Student: The target is a PemK/MazF family toxin of a type II toxin-antitoxin system from Enterobacterales: MPPKKGTSKFKRGQIWNIDLSPTRGHEIRTGVKDNTRPCLILSPSNVNNIGMVFIAPITQGASDIASEEGFLVTLSGAGTKTAGKIVLNQSRFLDIKDRVSSSSPVEKVDNYIVEECLGKLNAILDLELEEED

The starting antibody Fv, numbered sequentially along its heavy (H:) and light (L:) chains, is: VH: DVQLQESGPSLVKPSQTLSLTCSVTGDIISSRIWSWIRKFPGNRLEYMGYVDGSGNTLYNPSLKSRISITRDTSKNQYYLDLNSVTTEDTATYYCANKQLDYWGQGTLVTVSA VL: DIVLTQSPATLSVTPGNSVSLSCRASQSILNIIHWYQQKSHESPRLLIKYGRRLQSGIPSRFRGRGRGTRFRLSINSVETEDFGMYFCQQDYSTPLTFGGGTKLEIK

Co-folded model of the target and the binder:
């Protein structure tokens, strides 16, 4: 791993407008060439400093992508500037430095939103082994 | 830290409107999503609904159009109105945040003639 | 609505022994289930989120497990402070629903 010069500007809990192009299949999209949309950073700084950042996109669409609460975390009315729902089953790692056009995040959300996202993402990915009953 | 406190009448007559207030301290009400829950005799819990920081609501369908949850950001309070009550609405009413990790102490409301 | 069925309704235990409380969902809810304790004259207290995530200040003798439709809350070496009601709650689909509760009482 090459050494890093400084701390990445990308931090867990920040929302950035990120170009998700190209998209395929059931991947979330804007319907135009430039598929830029708000995304929440979920990876911690020590991961982000390496270069790949784990993000979840945010949509305002009334899509049936995931109508169940288990795939979504609602931002509308949660005191954030960004409205919509975080779509956790669309999460991915991206090298985002060339996918953002701004020098600063849109905002940083409260930690409880991040905690909800991580809990639901854990459930989506079935990350814990269990013994049989 | 965040604290919630219910207030309102302890006795309501059938067919009237049950009106409760939740006072929030330690947080700004417009920054979060706030819920009402009730516990019936016999320990059955029912999630009633929420109001978000923009005033949008989501209600349990079992309450249909009988329920209204509103807020007053200048007083840092949110409210429950349940109209056309019957004795079946007798319960302890709790306010809580949406995540249900901060709860008020609860207030018993009896619906009786 | 997703129905959560808790069993048994009442569980009598001598302090020091271990218990397991059951919660069954009418459909799969992954592990998006939360557990609450409610003692007499108190508000519900969140114990576990997302099936297994122990909340701050909750003793490690509490453990949750399960995925899909079958869930359990275990208490290793029950203490006298643990007696009370226990509820499961699903956060997978609206409306949010609770189980009917299990009363944990001294034998």

Tutor: All structures and mutation effects here are inferred from computed predictions, not measured.

Student: How does H:Ser30Thr + L:Arg52Trp + L:Asp91Ser + L:Tyr92Asn affect the favourability of binding?

Tutor: It is predicted to go down, and no reliable pose emerges. Tryptophan cannot replace L:Arg52's salt bridges to the target's Glu128 and Glu130, and asparagine lacks the ring L:Tyr92 rests against Glu68 and Gly70. Either loss might outweigh removing L:Asp91's charge near the target's Glu116, but no mutation is tested alone.

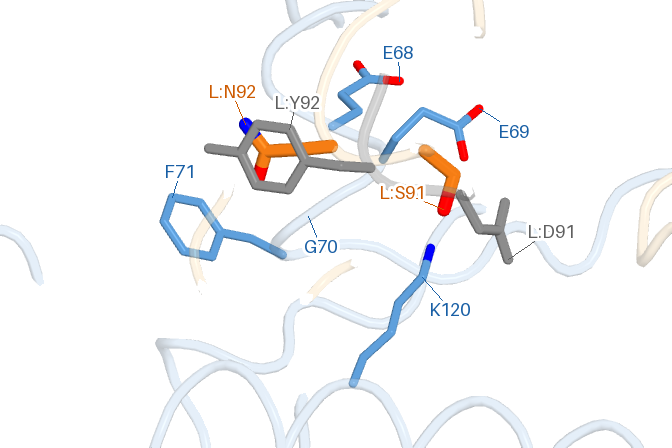
L:Tyr92Asn and L:Asp91Ser near the target's Glu68 to Phe71 and Lys120, with old side chains gray, new ones orange and target residues blue. These views use one predicted model apiece and draw its polar contacts as dashes; the text counts only contacts that most of the models share.

Student: Does the binder attach better after H:Asp52Arg?

Tutor: No, it is predicted to attach less well. H:Asp52, in CDR-H2, lies against the target's Gly77, whereas the mutant cannot be placed with confidence. Arginine may be too long for that spot, and it also reverses the charge.

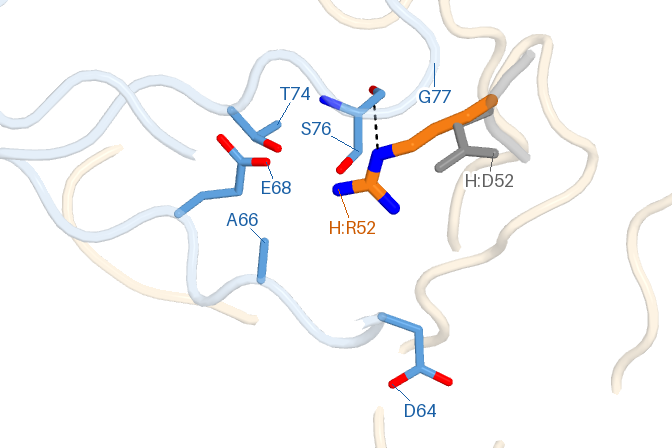
H:Asp52Arg with the target's Thr74, Ser76, Gly77 and nearby residues.

Student: Explain what H:Arg32Tyr + L:Arg53Thr does.

Tutor: It impairs predicted binding, leaving the pose uncertain. H:Arg32 sits against the target's Tyr112, while L:Arg53 only grazes Glu115 and Gly119. Removing two positive charges may suit this acidic surface poorly, though their effects cannot be separated.

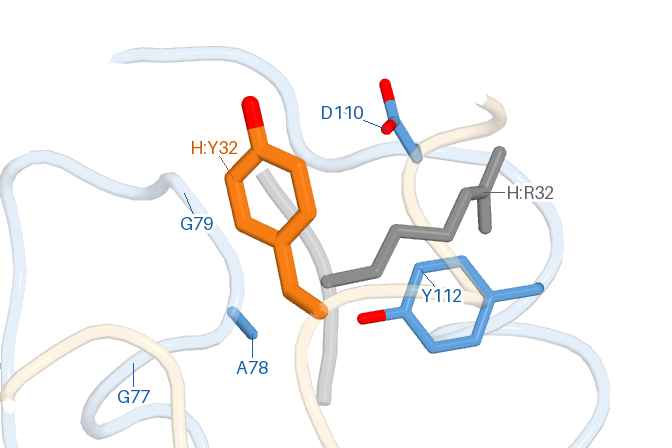
H:Arg32Tyr with the target's Asp110, Tyr112 and Gly77 to Gly79.

Student: How is binding affected by L:Arg53Lys alone?

Tutor: It is predicted to be essentially unaffected, so the starting design remains the baseline. Lysine keeps the charge and still brushes the target's Glu115, though the touch on Gly119 goes, as does H:Ile33's contact with Ala78. This CDR-L2 position seems peripheral.

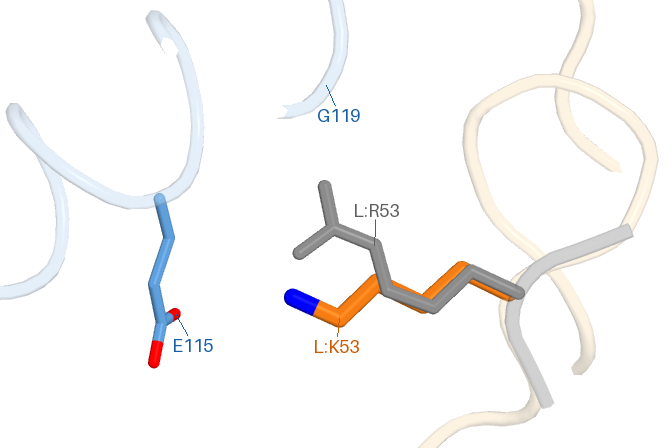
L:Arg53Lys with the target's Glu115 and Gly119.

Student: Does H:Ser54Asn make it attach better?

Tutor: Yes, it is predicted to attach better, and this becomes the baseline. Serine skims the target's Gly77, and the larger, still polar asparagine reaches Ser76 too. Such faint contacts do not really explain the gain.

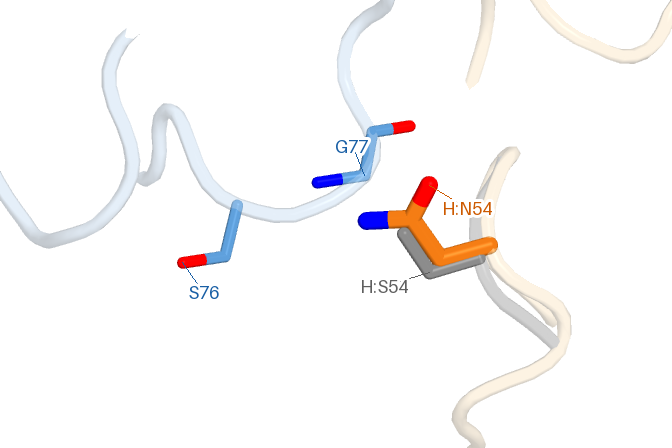
H:Ser54Asn with the target's Ser76 and Gly77.

Student: What does H:Ser31Lys + L:Tyr92Phe do?

Tutor: It enhances predicted binding, and both mutations join the baseline. H:Lys31 lightly touches the target's Ala78, Gly79 and Tyr112, as serine did. L:Phe92, in CDR-L3, keeps the contact with the target's Glu68 and the backbone hydrogen bonds to Glu69 and Gly70, and now meets Phe71. Dropping the hydroxyl may favor that aromatic contact, but the lysine could also contribute.

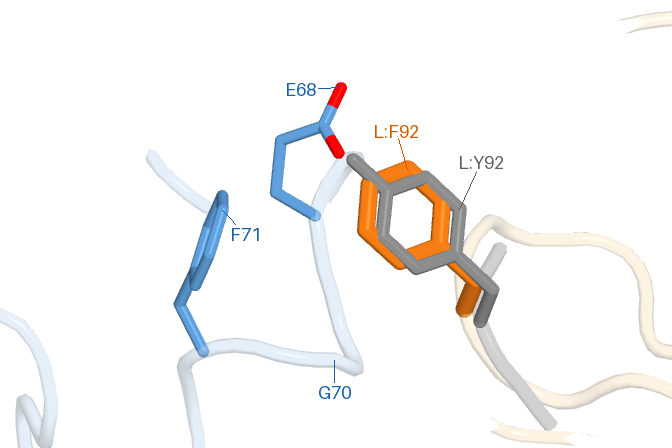
L:Tyr92Phe with the target's Glu68, Gly70 and Phe71.

Student: How does L:Leu30Ile affect the favourability of binding?

Tutor: The prediction is about the same, so the baseline keeps leucine. Both side chains rest on the target's Ile124. Isoleucine adds Phe71, while L:Ile32 loses contact with Ala123. This hydrophobic patch appears to accept either shape.

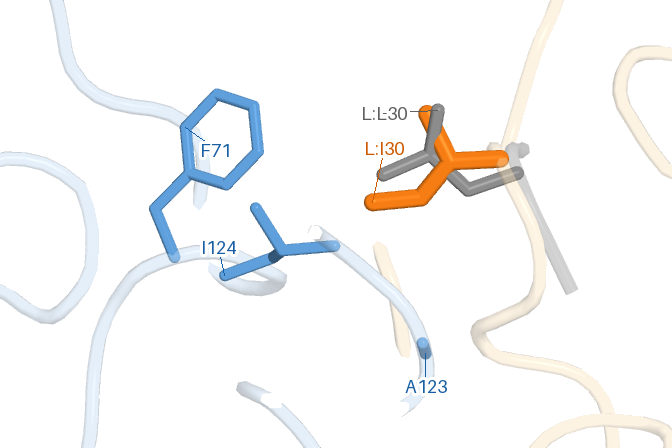
L:Leu30Ile with the target's Phe71, Ala123 and Ile124.

Student: Is attachment better after H:Arg32Gln + H:Gly53Gln?

Tutor: No, it is predicted to attach far less well, with no dependable pose. In the baseline, H:Arg32 lies against the target's Tyr112 and forms a salt bridge with Asp110, which neutral glutamine cannot do. H:Gly53 hydrogen-bonds to the target's Gly77, backbone to backbone, where a long side chain might crowd the loop. Either change could be responsible.

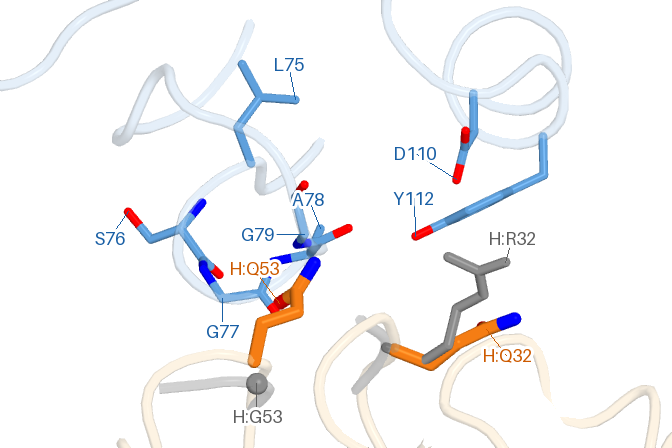
H:Gly53Gln and H:Arg32Gln laid onto the baseline pose, with the target's Leu75 to Gly79, Asp110 and Tyr112.

Student: Explain the effect of H:Gly53Ala + L:Leu30Gln + L:Phe92Leu + L:Thr94Glu.

Tutor: It greatly impairs predicted binding, and the pose shifts. H:Ala53 preserves the bond to the target's Gly77, but polar L:Gln30 leaves Ile124. L:Leu92 lies against the target's Glu69, losing Glu68, Phe71 and both backbone bonds. L:Glu94 gives up threonine's contact with Glu69, perhaps through charge repulsion. The heavy chain also loses contacts with the target's Tyr112 and Ala78, so the disruption is widespread and hard to assign.

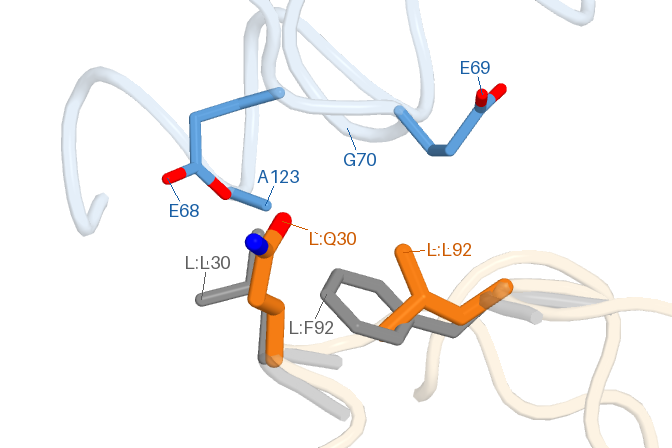
L:Phe92Leu and L:Leu30Gln, with the old binder laid onto the new pose, near the target's Glu68 to Gly70 and Ala123.

Student: How is the favourability of binding affected by H:Asp52Glu?

Tutor: It is predicted to fall sharply. Glutamate contacts the target's Ser76 instead of Gly77, and H:Ile33 loses Ala78, although H:Lys98 gains a salt bridge to Glu69. The charge is unchanged, so length is the likely problem, which also fits the arginine result.

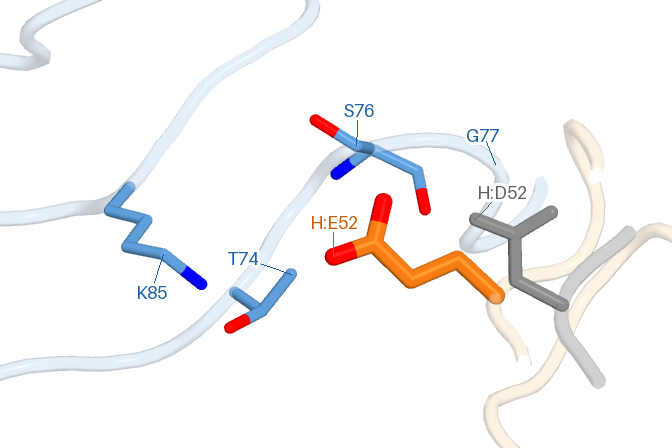
H:Asp52Glu with the target's Thr74, Ser76, Gly77 and Lys85.

Student: Does the binder attach better with L:Asn31Ser?

Tutor: Yes, according to the prediction, and the baseline takes it on. Serine touches the target's Ala123 more lightly than asparagine, while L:Ser93 gains a hydrogen bond to Glu68. A smaller CDR-L1 residue may let the neighboring loop settle better.

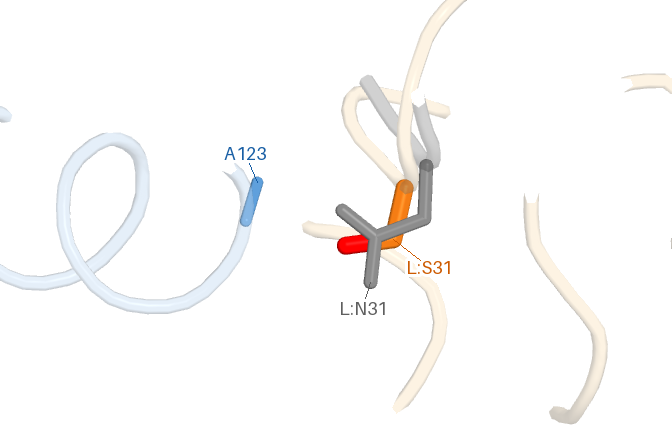
L:Asn31Ser with the target's Ala123.

Student: What does H:Ile33Ser + L:Leu30Gly + L:Ile32Ser + L:Phe92Asp do?

Tutor: It severely impairs predicted binding, and no convincing pose remains. In the baseline, H:Ile33 covers the target's Gly77 and Ala78, while the three light-chain residues cover Gly70, Phe71, Ala123 and Ile124. Stripping these hydrophobic side chains probably removes much of the packing, and L:Asp92 would bring negative charge near the target's Glu68.

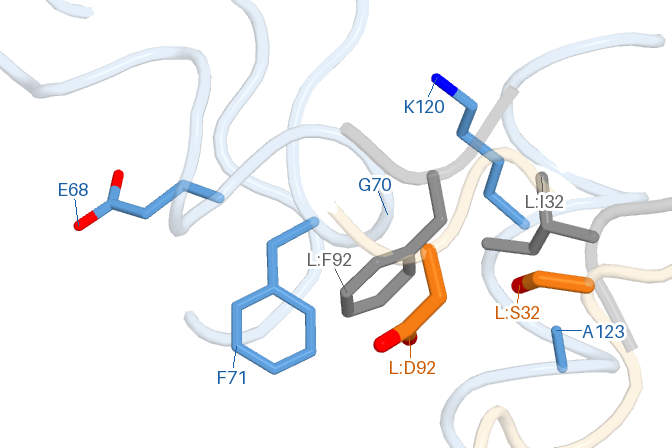
L:Phe92Asp and L:Ile32Ser with the target's Glu68, Gly70, Phe71, Lys120 and Ala123.

Student: How does H:Ile28Thr + H:Asp101Asn + L:Arg53Leu + L:Asp91Glu affect the favourability of binding?

Tutor: It is predicted to go up, and all four enter the baseline. L:Asp91 sat near the target's like-charged Glu116. The longer glutamate reaches Lys120 for a salt bridge, though it lies near Glu69, which now pairs with H:Lys98. L:Leu53 gives up arginine's hydrogen bond to the target's Glu115 backbone and just grazes Gly119. Neither mutated heavy-chain position makes steady contact, before or after. The Lys120 bridge is a plausible cause, but it is not isolated.

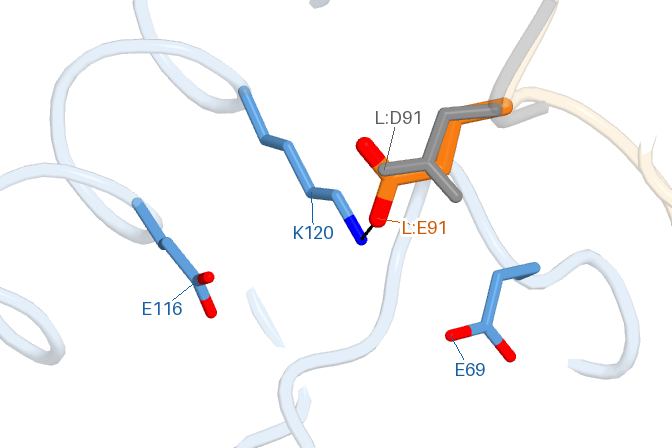
L:Asp91Glu with the target's Glu69, Glu116 and Lys120.

Student: Is attachment better after H:Ile33Phe + H:Asp52Val + L:Tyr50Leu + L:Phe92Asn?

Tutor: No, predicted attachment is far weaker and the pose is unresolved, so the baseline stands. The light chain loses the rings that L:Tyr50 lays on the target's Gly119 and Lys120 and L:Phe92 on Glu68 and Phe71. The heavy-chain mutations reshape the surface facing the target's Thr74, Gly77 and Ala78. Any of these could matter.

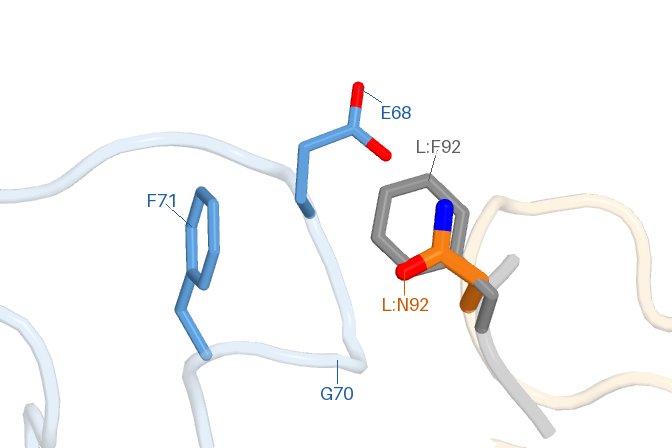
L:Phe92Asn with the target's Glu68, Gly70 and Phe71.

Student: Which design is best overall?

Tutor: The one carrying H:Ile28Thr + H:Ser31Lys + H:Ser54Asn + H:Asp101Asn + L:Asn31Ser + L:Arg53Leu + L:Asp91Glu + L:Tyr92Phe. It is predicted to bind far better than the start, with moderate confidence in its interface: VH: DVQLQESGPSLVKPSQTLSLTCSVTGDTISKRIWSWIRKFPGNRLEYMGYVDGNGNTLYNPSLKSRISITRDTSKNQYYLDLNSVTTEDTATYYCANKQLNYWGQGTLVTVSA VL: DIVLTQSPATLSVTPGNSVSLSCRASQSILSIIHWYQQKSHESPRLLIKYGRLLQSGIPSRFRGRGRGTRFRLSINSVETEDFGMYFCQQEFSTPLTFGGGTKLEIK

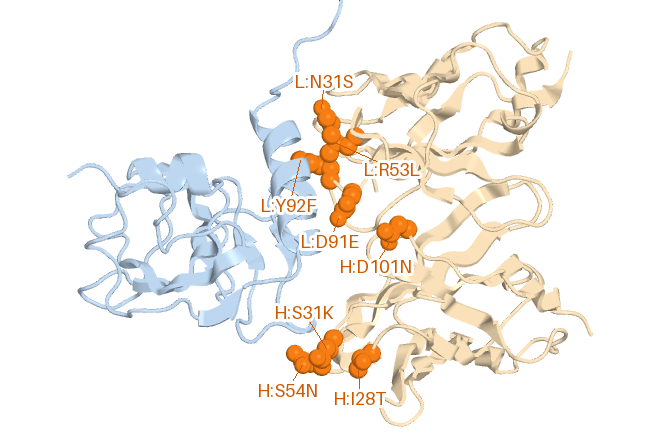
The whole final complex, with the target pale blue, the binder pale orange and side chains that differ from the start as orange spheres.

Student: What does this target want from a binder?

Tutor: The predictions favor hydrophobic packing flanked by matched charges. L:Leu30 (or isoleucine), L:Ile32 and L:Phe92 cover the target's Gly70, Phe71, Ala123 and Ile124, with L:Phe92 also bonding to the backbone of Glu69 and Gly70. L:Tyr50 covers the target's Gly119 and Lys120, and small L:Ser31 suits Ala123.

The target's Thr74 to Gly79 stretch favors compact partners: H:Ile33, H:Asp52 and H:Gly53, with H:Asn54 at the edge. Positive H:Arg32, H:Lys98, L:Arg52 and L:Arg67 meet the target's Asp110, Glu69, Glu128/Glu130 and Asp126 respectively. L:Glu91 pairs with the target's Lys120, and H:Gln99 hydrogen-bonds to Glu116.

The clearest thing to avoid is lengthening H:Asp52. The predictions also disfavor losing the ring at L:Phe92, making the hydrophobic contacts polar, or removing the charge of H:Arg32 or L:Arg52, though that evidence comes only from combined mutations.